A phenylalanine on a helix, offering its aromatic ring to any partner, was the most distinctive residue of the site. It belonged to a 3-hydroxyacyl-CoA dehydrogenase C-terminal domain-containing protein from Bacteroides, the target of an 88-residue minibinder. All structures and binding effects described here were computed, not measured.

Target sequence: MPAFLGNRIGFYVMNEALQYAERYADNGGIDYVDALLGPFTGRTMPPITTADFAGLDVHKAIVDNIYENTNDYVHEKFVLPDYVQKLIDQKKLGRKSGEGLYKFIKNGSGDKRMMVYDIKLGIYRDEIKYTFPFALQMKQYLRDGDYDDAIRVLINNKS

Starting binder: MKIIGAIILEHSKTGDDYLVIIEKEGNKLTLKVEDYDGDEVAVLTVDASNDTKKRKAAKKILREYAGDESEEALEEFLEDLKEFILNN

Folding the sequences together gives this model.
Amino acid sequence: MPAFLGNRIGFYVMNEALQYAERYADNGGIDYVDALLGPFTGRTMPPITTADFAGLDVHKAIVDNIYENTNDYVHEKFVLPDYVQKLIDQKKLGRKSGEGLYKFIKNGSGDKRMMVYDIKLGIYRDEIKYTFPFALQMKQYLRDGDYDDAIRVLINNKS
Amino acid sequence: MKIIGAIILEHSKTGDDYLVIIEKEGNKLTLKVEDYDGDEVAVLTVDASNDTKKRKAAKKILREYAGDESEEALEEFLEDLKEFILNN
């Protein structure tokens, strides 16, 4: 499937992922949600990484427009999280600006190092390697598009 | 100009990623293509009401930035574009 940024469902997924990163910041936040959703969606790029590639300013323009023009039950899924607005205000717009939800750093050997924004601390930290022991149940929820349920399975089973 | 949508393309032969930003003001529809670094590599402007020229612009973008001339990709692109226009 080609990368899906082009309709309400695509922006629903990305914005909901940003909302869950804040809600579950104690569990890891941004890289945790991308690690949870990325391998199981069949998509080339995880949803928070996708928002970073599109640019947070572009993402905001689109989700704010959808929010203003909808009044159905998914309306609140298009509320831009405050930490995202904070990054936009700081011109940390994503890939095109060098930093956003993620940040690339080259070390002295020329190797690239990926850091991720820590929502609670407001700083960039090293990515964490996450292990998800209930991967089969999560795969089923993700195939059905039930991202809330997939995240809840993982949260409920993380010790 | 107001951003009304965006589409991400991965070129089938090179693997390069492109962002197509869809902007509209009145009947003026602008499709801006940015590469992975955010540099603008193409801009196409058509009337939002002109289905023939919208289809032609979409074909050009998909050929150049997705390496995909299939009818399936074209119809998917046009359906996304239609939805963006209807909501704006």

That residue, Phe53, was met by the binder's Ile8 on the first strand, Asp17 and Leu19 on the second, and Tyr36 in a loop. Further along the first strand's path, binder Ala6 rested on target Phe11, and binder Ile3 on target Val58, Ala61 and Ile62. Polar links ran from binder Lys2 and Asn88 to target Asn65, and from binder Asp37 to target Arg95. The starting design served as the first lead, and each variant was made from the current lead and compared with it.

Introduced into the binder, Lys2→Leu and Asn88→Asp gave a predicted affinity that was compromised. Both original residues, one on the first strand and one at the chain's end, had hydrogen-bonded to target Asn65, and neither replacement kept a steady contact. Leucine and charged aspartate side chains cannot donate a hydrogen bond, which may explain the loss, although their separate effects were unknown.

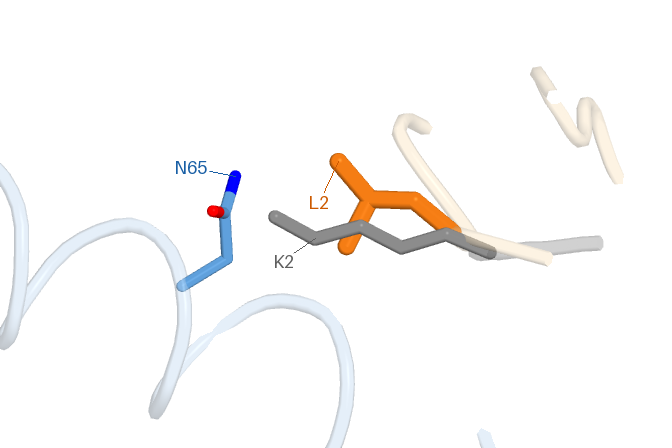
Lys2→Leu beside target Asn65, with the old side chain in gray, the new one in orange and the target in blue. Only one of the repeated predictions is pictured each time, with dashes for its possible hydrogen bonds; some don't hold up in repeat predictions, and the text doesn't count them.

With Glu76→Leu applied, modelled binding was roughly maintained. The glutamate, on the binder's second helix, had made no steady contact, whereas leucine lay against Pro2 and Phe4 of the target's N-terminal loop. Binder Ile7 and Leu9 also reached Phe4, and binder Ile8 formed a backbone hydrogen bond with target Leu5, while binder Lys2 stopped packing on Asn65. The added contacts brought no clear advantage, and the mutation was not kept.

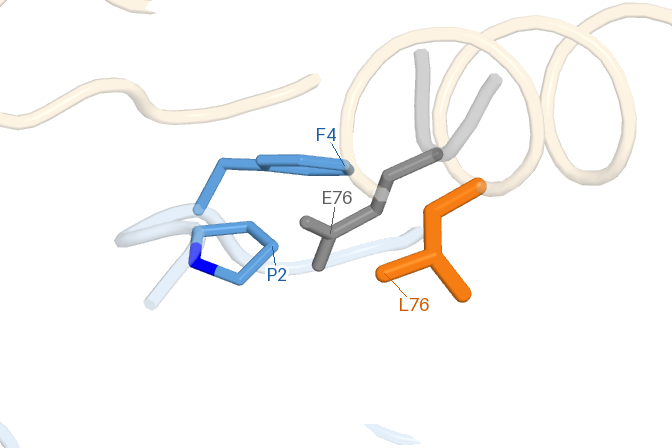
Glu76→Leu with target Pro2 and Phe4.

What Ile3→Tyr and Glu83→Gln produced was weaker predicted binding. Isoleucine had fitted against the target's Val58, Ala61 and Ile62, but tyrosine only grazed Asn65, and the neighboring binder Lys2 lost its hold on that residue. Position 83, on the second helix, had no steady contact in either form. The ring was perhaps too bulky for the aliphatic patch, though the glutamine may have contributed.

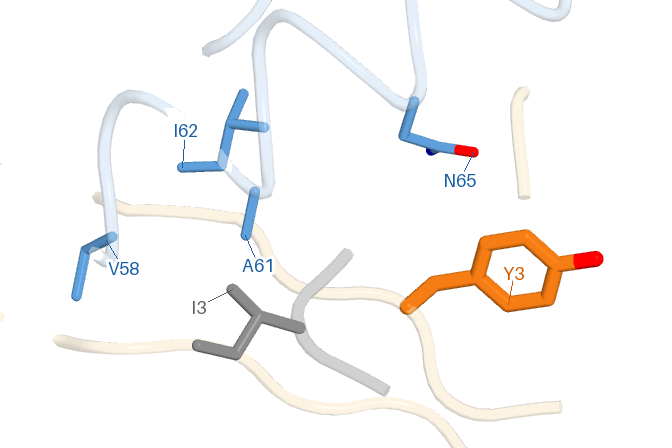
Ile3→Tyr with target Val58, Ala61, Ile62 and Asn65.

Relative to the current lead, Glu83→Arg made the computed interaction weaker. Neither side chain touched the target steadily, yet the binder shifted its pose. Reversing a charge can act at a distance, but the contacts themselves did not explain the result.

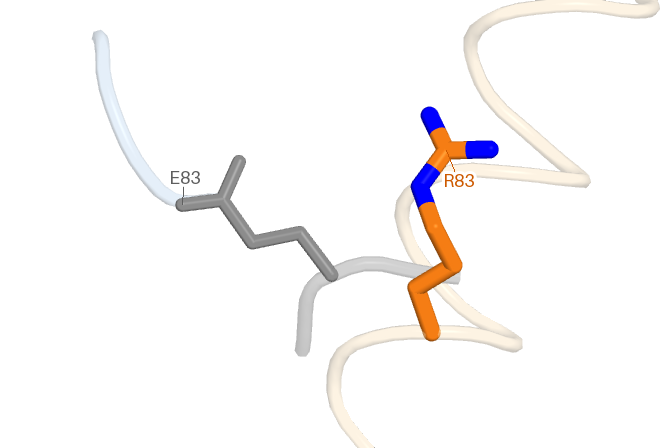
Glu83→Arg, with the old binder laid onto the new pose and no target residue near enough to be drawn.

When the binder carried Lys2→Phe, its predicted affinity fell sharply. Lysine had laid its chain against target Asn65 and hydrogen-bonded to it, whereas the variant could not be placed on the target with confidence. A rigid, nonpolar ring presumably suited this polar edge poorly, but no reliable structure was available to show how.

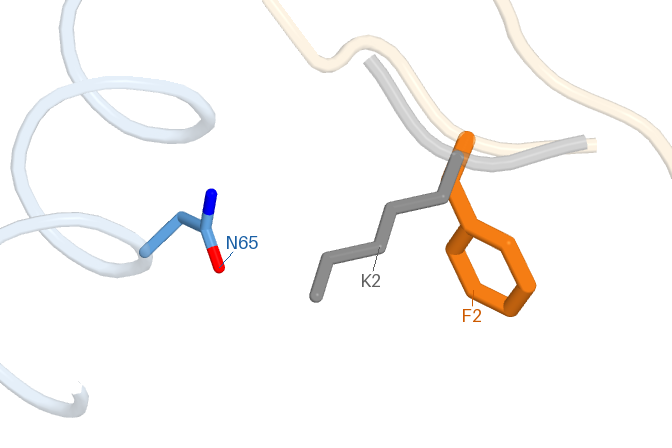
Lys2→Phe near target Asn65.

Introduced on its own, Ile3→Lys gave a compromised affinity in the prediction. Lysine still lay against target Val58 and Ala61 but no longer reached Ile62. Its methylene groups apparently replaced only part of the branched isoleucine surface, and they brought a charge to a hydrophobic patch.

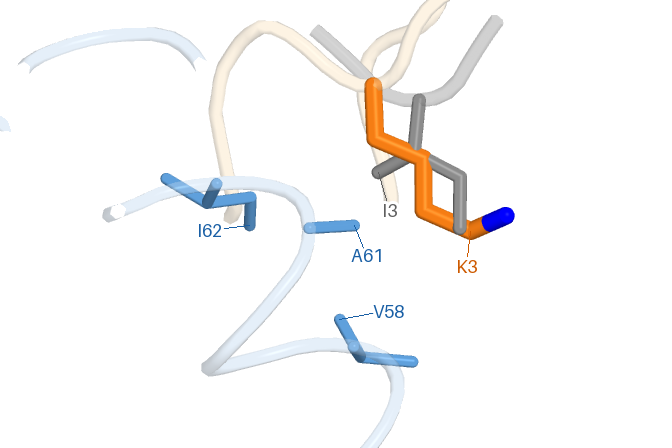
Ile3→Lys with target Val58, Ala61 and Ile62.

With Ala6→Asn applied, binding was predicted to be greatly reduced. Asparagine kept the contact with target Phe11 and added one with Ile62. Elsewhere, binder Tyr36 gained a hydrogen bond to Arg95 and binder Phe84 met target Asn7, but the salt bridge from binder Asp37 was lost. A larger, polar group in this hydrophobic recess probably cost more than the new contacts returned.

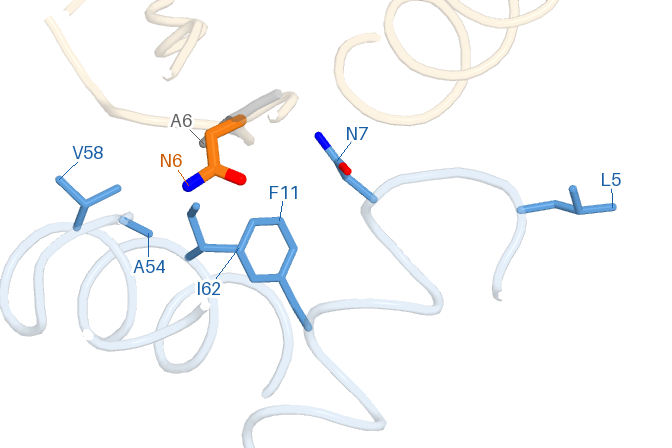
Ala6→Asn among target Leu5, Asn7, Phe11, Ala54, Val58 and Ile62.

What Tyr18→Arg and Leu19→Phe produced was much weaker modelled binding, with no dependable pose. On the binder's second strand, Tyr18 had only brushed target Phe53, while Leu19 had rested on both Phe53 and Ala54. A ring at position 19 may have crowded that surface, or the arginine may have unsettled the sheet; the pairing left the cause open.

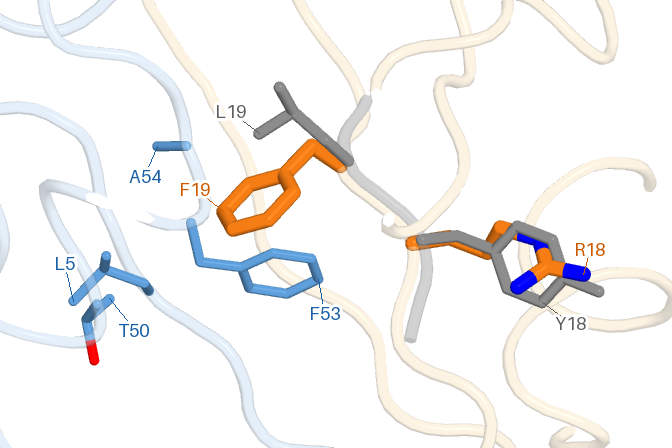
Leu19→Phe and Tyr18→Arg with target Leu5, Thr50, Phe53 and Ala54.

Relative to the current lead, Ile21→Leu and Asp35→Tyr made the predicted interaction far weaker. Leucine, on the second strand, packed on target Val58, which isoleucine had only skimmed, but tyrosine lost the aspartate's faint contact with Phe53. Binder Ile3 came away from target Ala61, and the salt bridge from binder Asp37 to Arg95 disappeared. Asp35 may have helped shape the loop that presented this bridge, although neither mutation was tested alone.

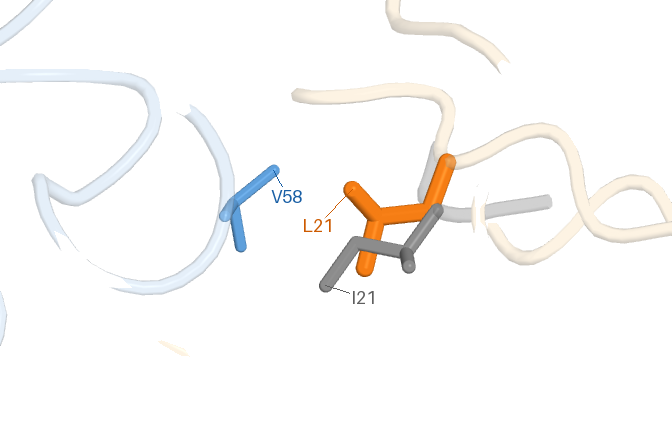
Ile21→Leu beside target Val58.

When the binder carried Asp35→Pro and Glu83→Asp, its expected affinity fell steeply. Neither new residue held a steady contact, and the pose shifted. Binder Phe84 reached target Asn7, but the bridge to Arg95 was again lost. That fitted a structural role for Asp35, without excluding an effect of the shorter acid at position 83.

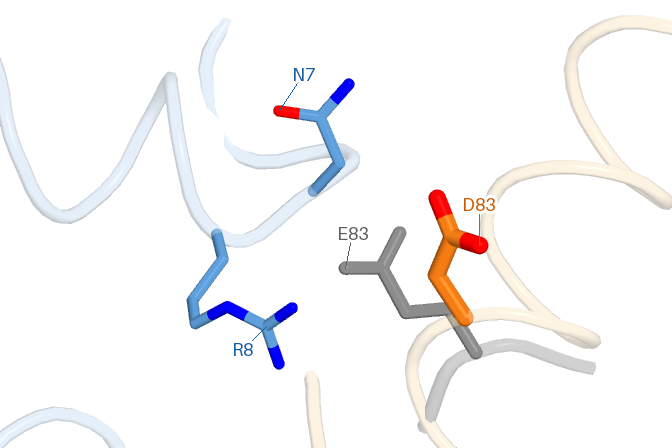
Glu83→Asp with target Asn7 and Arg8.

Introduced together, Ile3→Trp and Asp35→Tyr gave a computed affinity that was severely compromised. No trustworthy pose emerged to replace the one in which Ile3 had covered target Val58, Ala61 and Ile62. Tryptophan may have been too large there, but Asp35→Tyr had already appeared in a poor variant, so the blame could not be assigned.

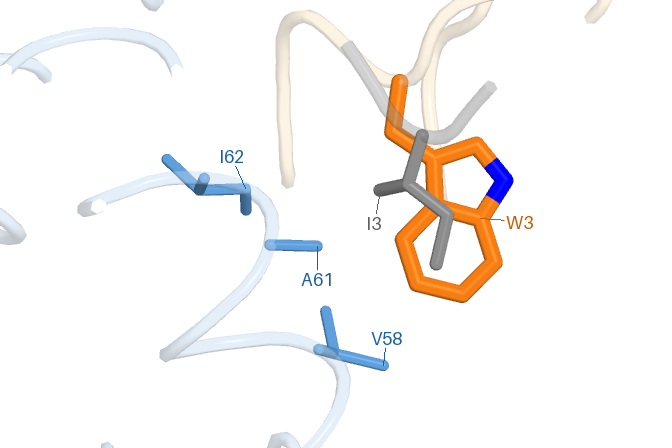
Ile3→Trp with target Val58, Ala61 and Ile62.

With Gly5→Met and Ile7→Glu applied to the first strand, predicted binding was about maintained. Methionine, like glycine, only skirted target Ile62, and position 7 had no steady contact before or after. In a shifted pose, binder Ile8 met target Thr50 and binder Phe84 met target Ile66, while binder Lys2 let go of Asn65. Gains and losses may have balanced, and the lead remained the starting design.

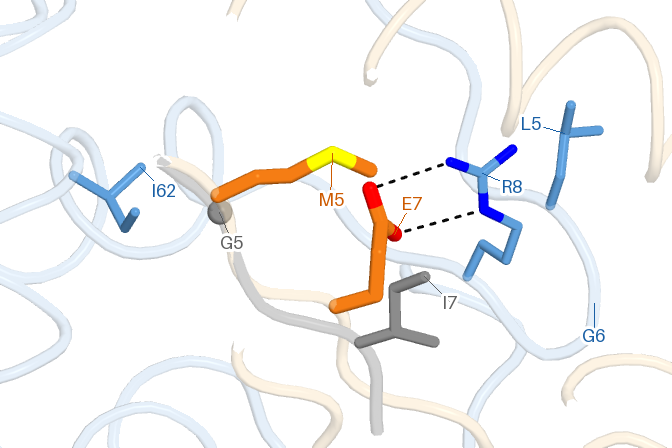
Ile7→Glu and Gly5→Met with target Leu5, Gly6, Arg8 and Ile62.

What Lys2→Arg and Ala6→Ser produced was far weaker binding in the model. Arginine preserved the hydrogen bond to target Asn65 but not the packing against it. Serine made only glancing contact with target Phe11, Val58 and Ile62, where alanine had rested on Phe11. A hydroxyl among these nonpolar groups was a plausible liability, though the arginine could have shared the cost.

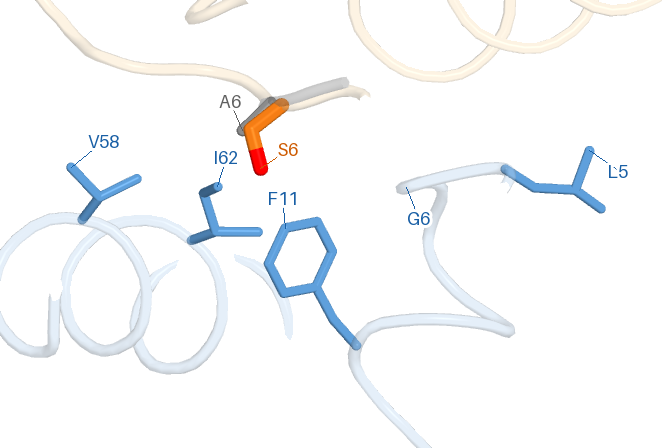
Ala6→Ser among target Leu5, Gly6, Phe11, Val58 and Ile62.

Relative to the current lead, Leu19→Val and Asp80→Met made the predicted interaction stronger. Valine, a residue well suited to strands, kept the contacts with target Phe53 and Ala54. On the second helix, aspartate had touched only target Gly6, whereas methionine spread across Phe4, Gly6 and Asn7. Binder Ile8 gained a backbone hydrogen bond with target Leu5 and packing on Thr50, and binder Leu9 reached Phe4, although binder Lys2 no longer packed on Asn65. A flexible, nonpolar side chain probably suited the target's N-terminal loop better than a carboxylate, but neither mutation could be credited alone. Both were carried forward in the new lead.

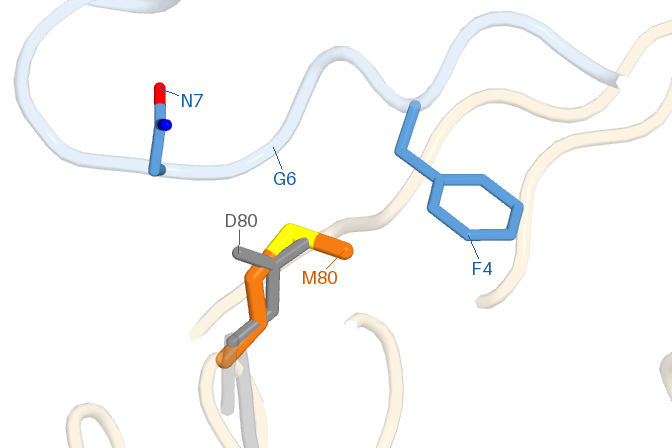
Asp80→Met with target Phe4, Gly6 and Asn7.

When this lead carried Ala6→Ile and Asp37→Gln, its predicted affinity fell markedly. Alanine had sat in light contact with target Leu5, Gly6, Phe11, Val58 and Ile62; isoleucine instead made a backbone hydrogen bond to Asn7. Neutral glutamine gave up the salt bridge with target Arg95 and merely brushed Lys96. Binder Tyr36 lost its backbone hydrogen bond to Arg95, and binder Leu62 and Ala73 left target Phe4, though binder Phe84 met Asn7. Crowding at position 6 and the missing charge were both plausible causes.

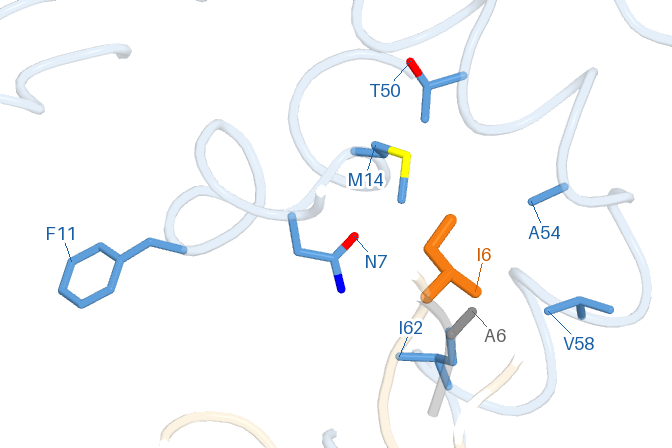
Ala6→Ile among target Asn7, Phe11, Met14, Thr50, Ala54, Val58 and Ile62.

Introduced into the current lead, Asp17→Pro gave a predicted affinity that was improved. At this second-strand position, proline packed on target Met45 and Phe53 just as aspartate had, so the contacts alone did not account for the gain. Its ring presumably made a better neighbor for methionine and phenylalanine than a charged group did, and may also have stiffened the backbone. The mutation was kept.

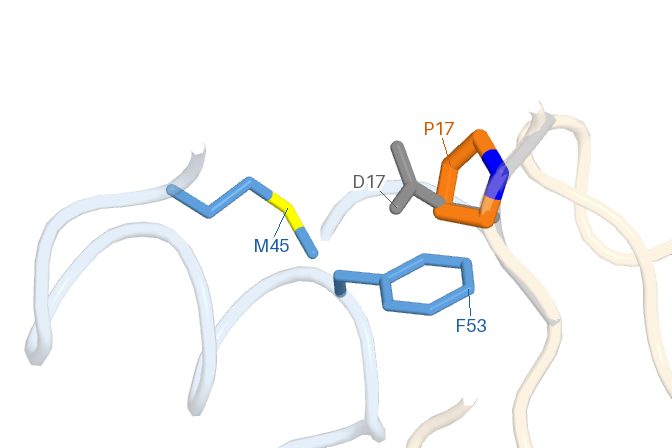
Asp17→Pro with target Met45 and Phe53.

The best design overall therefore combined Asp17→Pro, Leu19→Val and Asp80→Met. It was predicted to bind far better than the starting design, through a confidently modelled interface.

Final binder: MKIIGAIILEHSKTGDPYVVIIEKEGNKLTLKVEDYDGDEVAVLTVDASNDTKKRKAAKKILREYAGDESEEALEEFLEMLKEFILNN

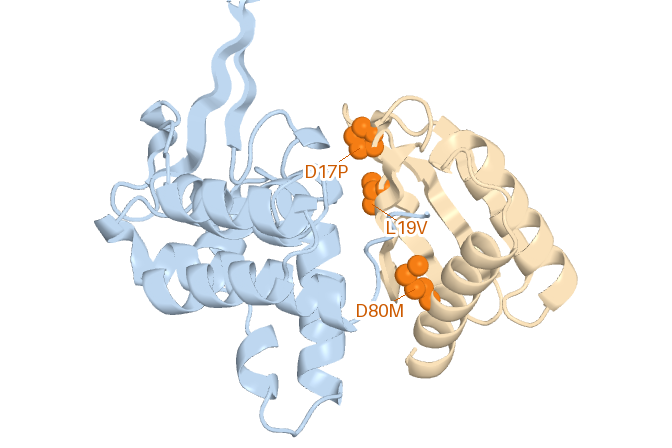
The final complex, with the target in pale blue, the binder in pale orange and the side chains that differ from the start as orange spheres.

For this target, the predictions favored nonpolar cover around Phe53, supplied by binder Ile8, Pro17, Val19 and Tyr36. They also favored engaging the target's N-terminal loop: binder Ile8 paired its backbone with Leu5, binder Leu9, Leu62, Ala73, Glu76 and Met80 gathered around Phe4, and Met80 and Phe84 lay on Gly6. The patch at target Val58 and Ala61 was best served by a branched aliphatic residue at binder position 3, with Ile21 alongside, and position 6 did best as a small, nonpolar alanine. Polar links completed the interface, from binder Asp37 to Arg95, Glu10 to Thr44 and Asn88 to Asn65.

The predictions disfavored phenylalanine at binder position 2, lysine at 3, asparagine at 6 and arginine at 83. On the less certain evidence of paired mutations, they also argued against aromatic rings at positions 3 and 19, serine or isoleucine at 6, and replacing Asp35 or Asp37.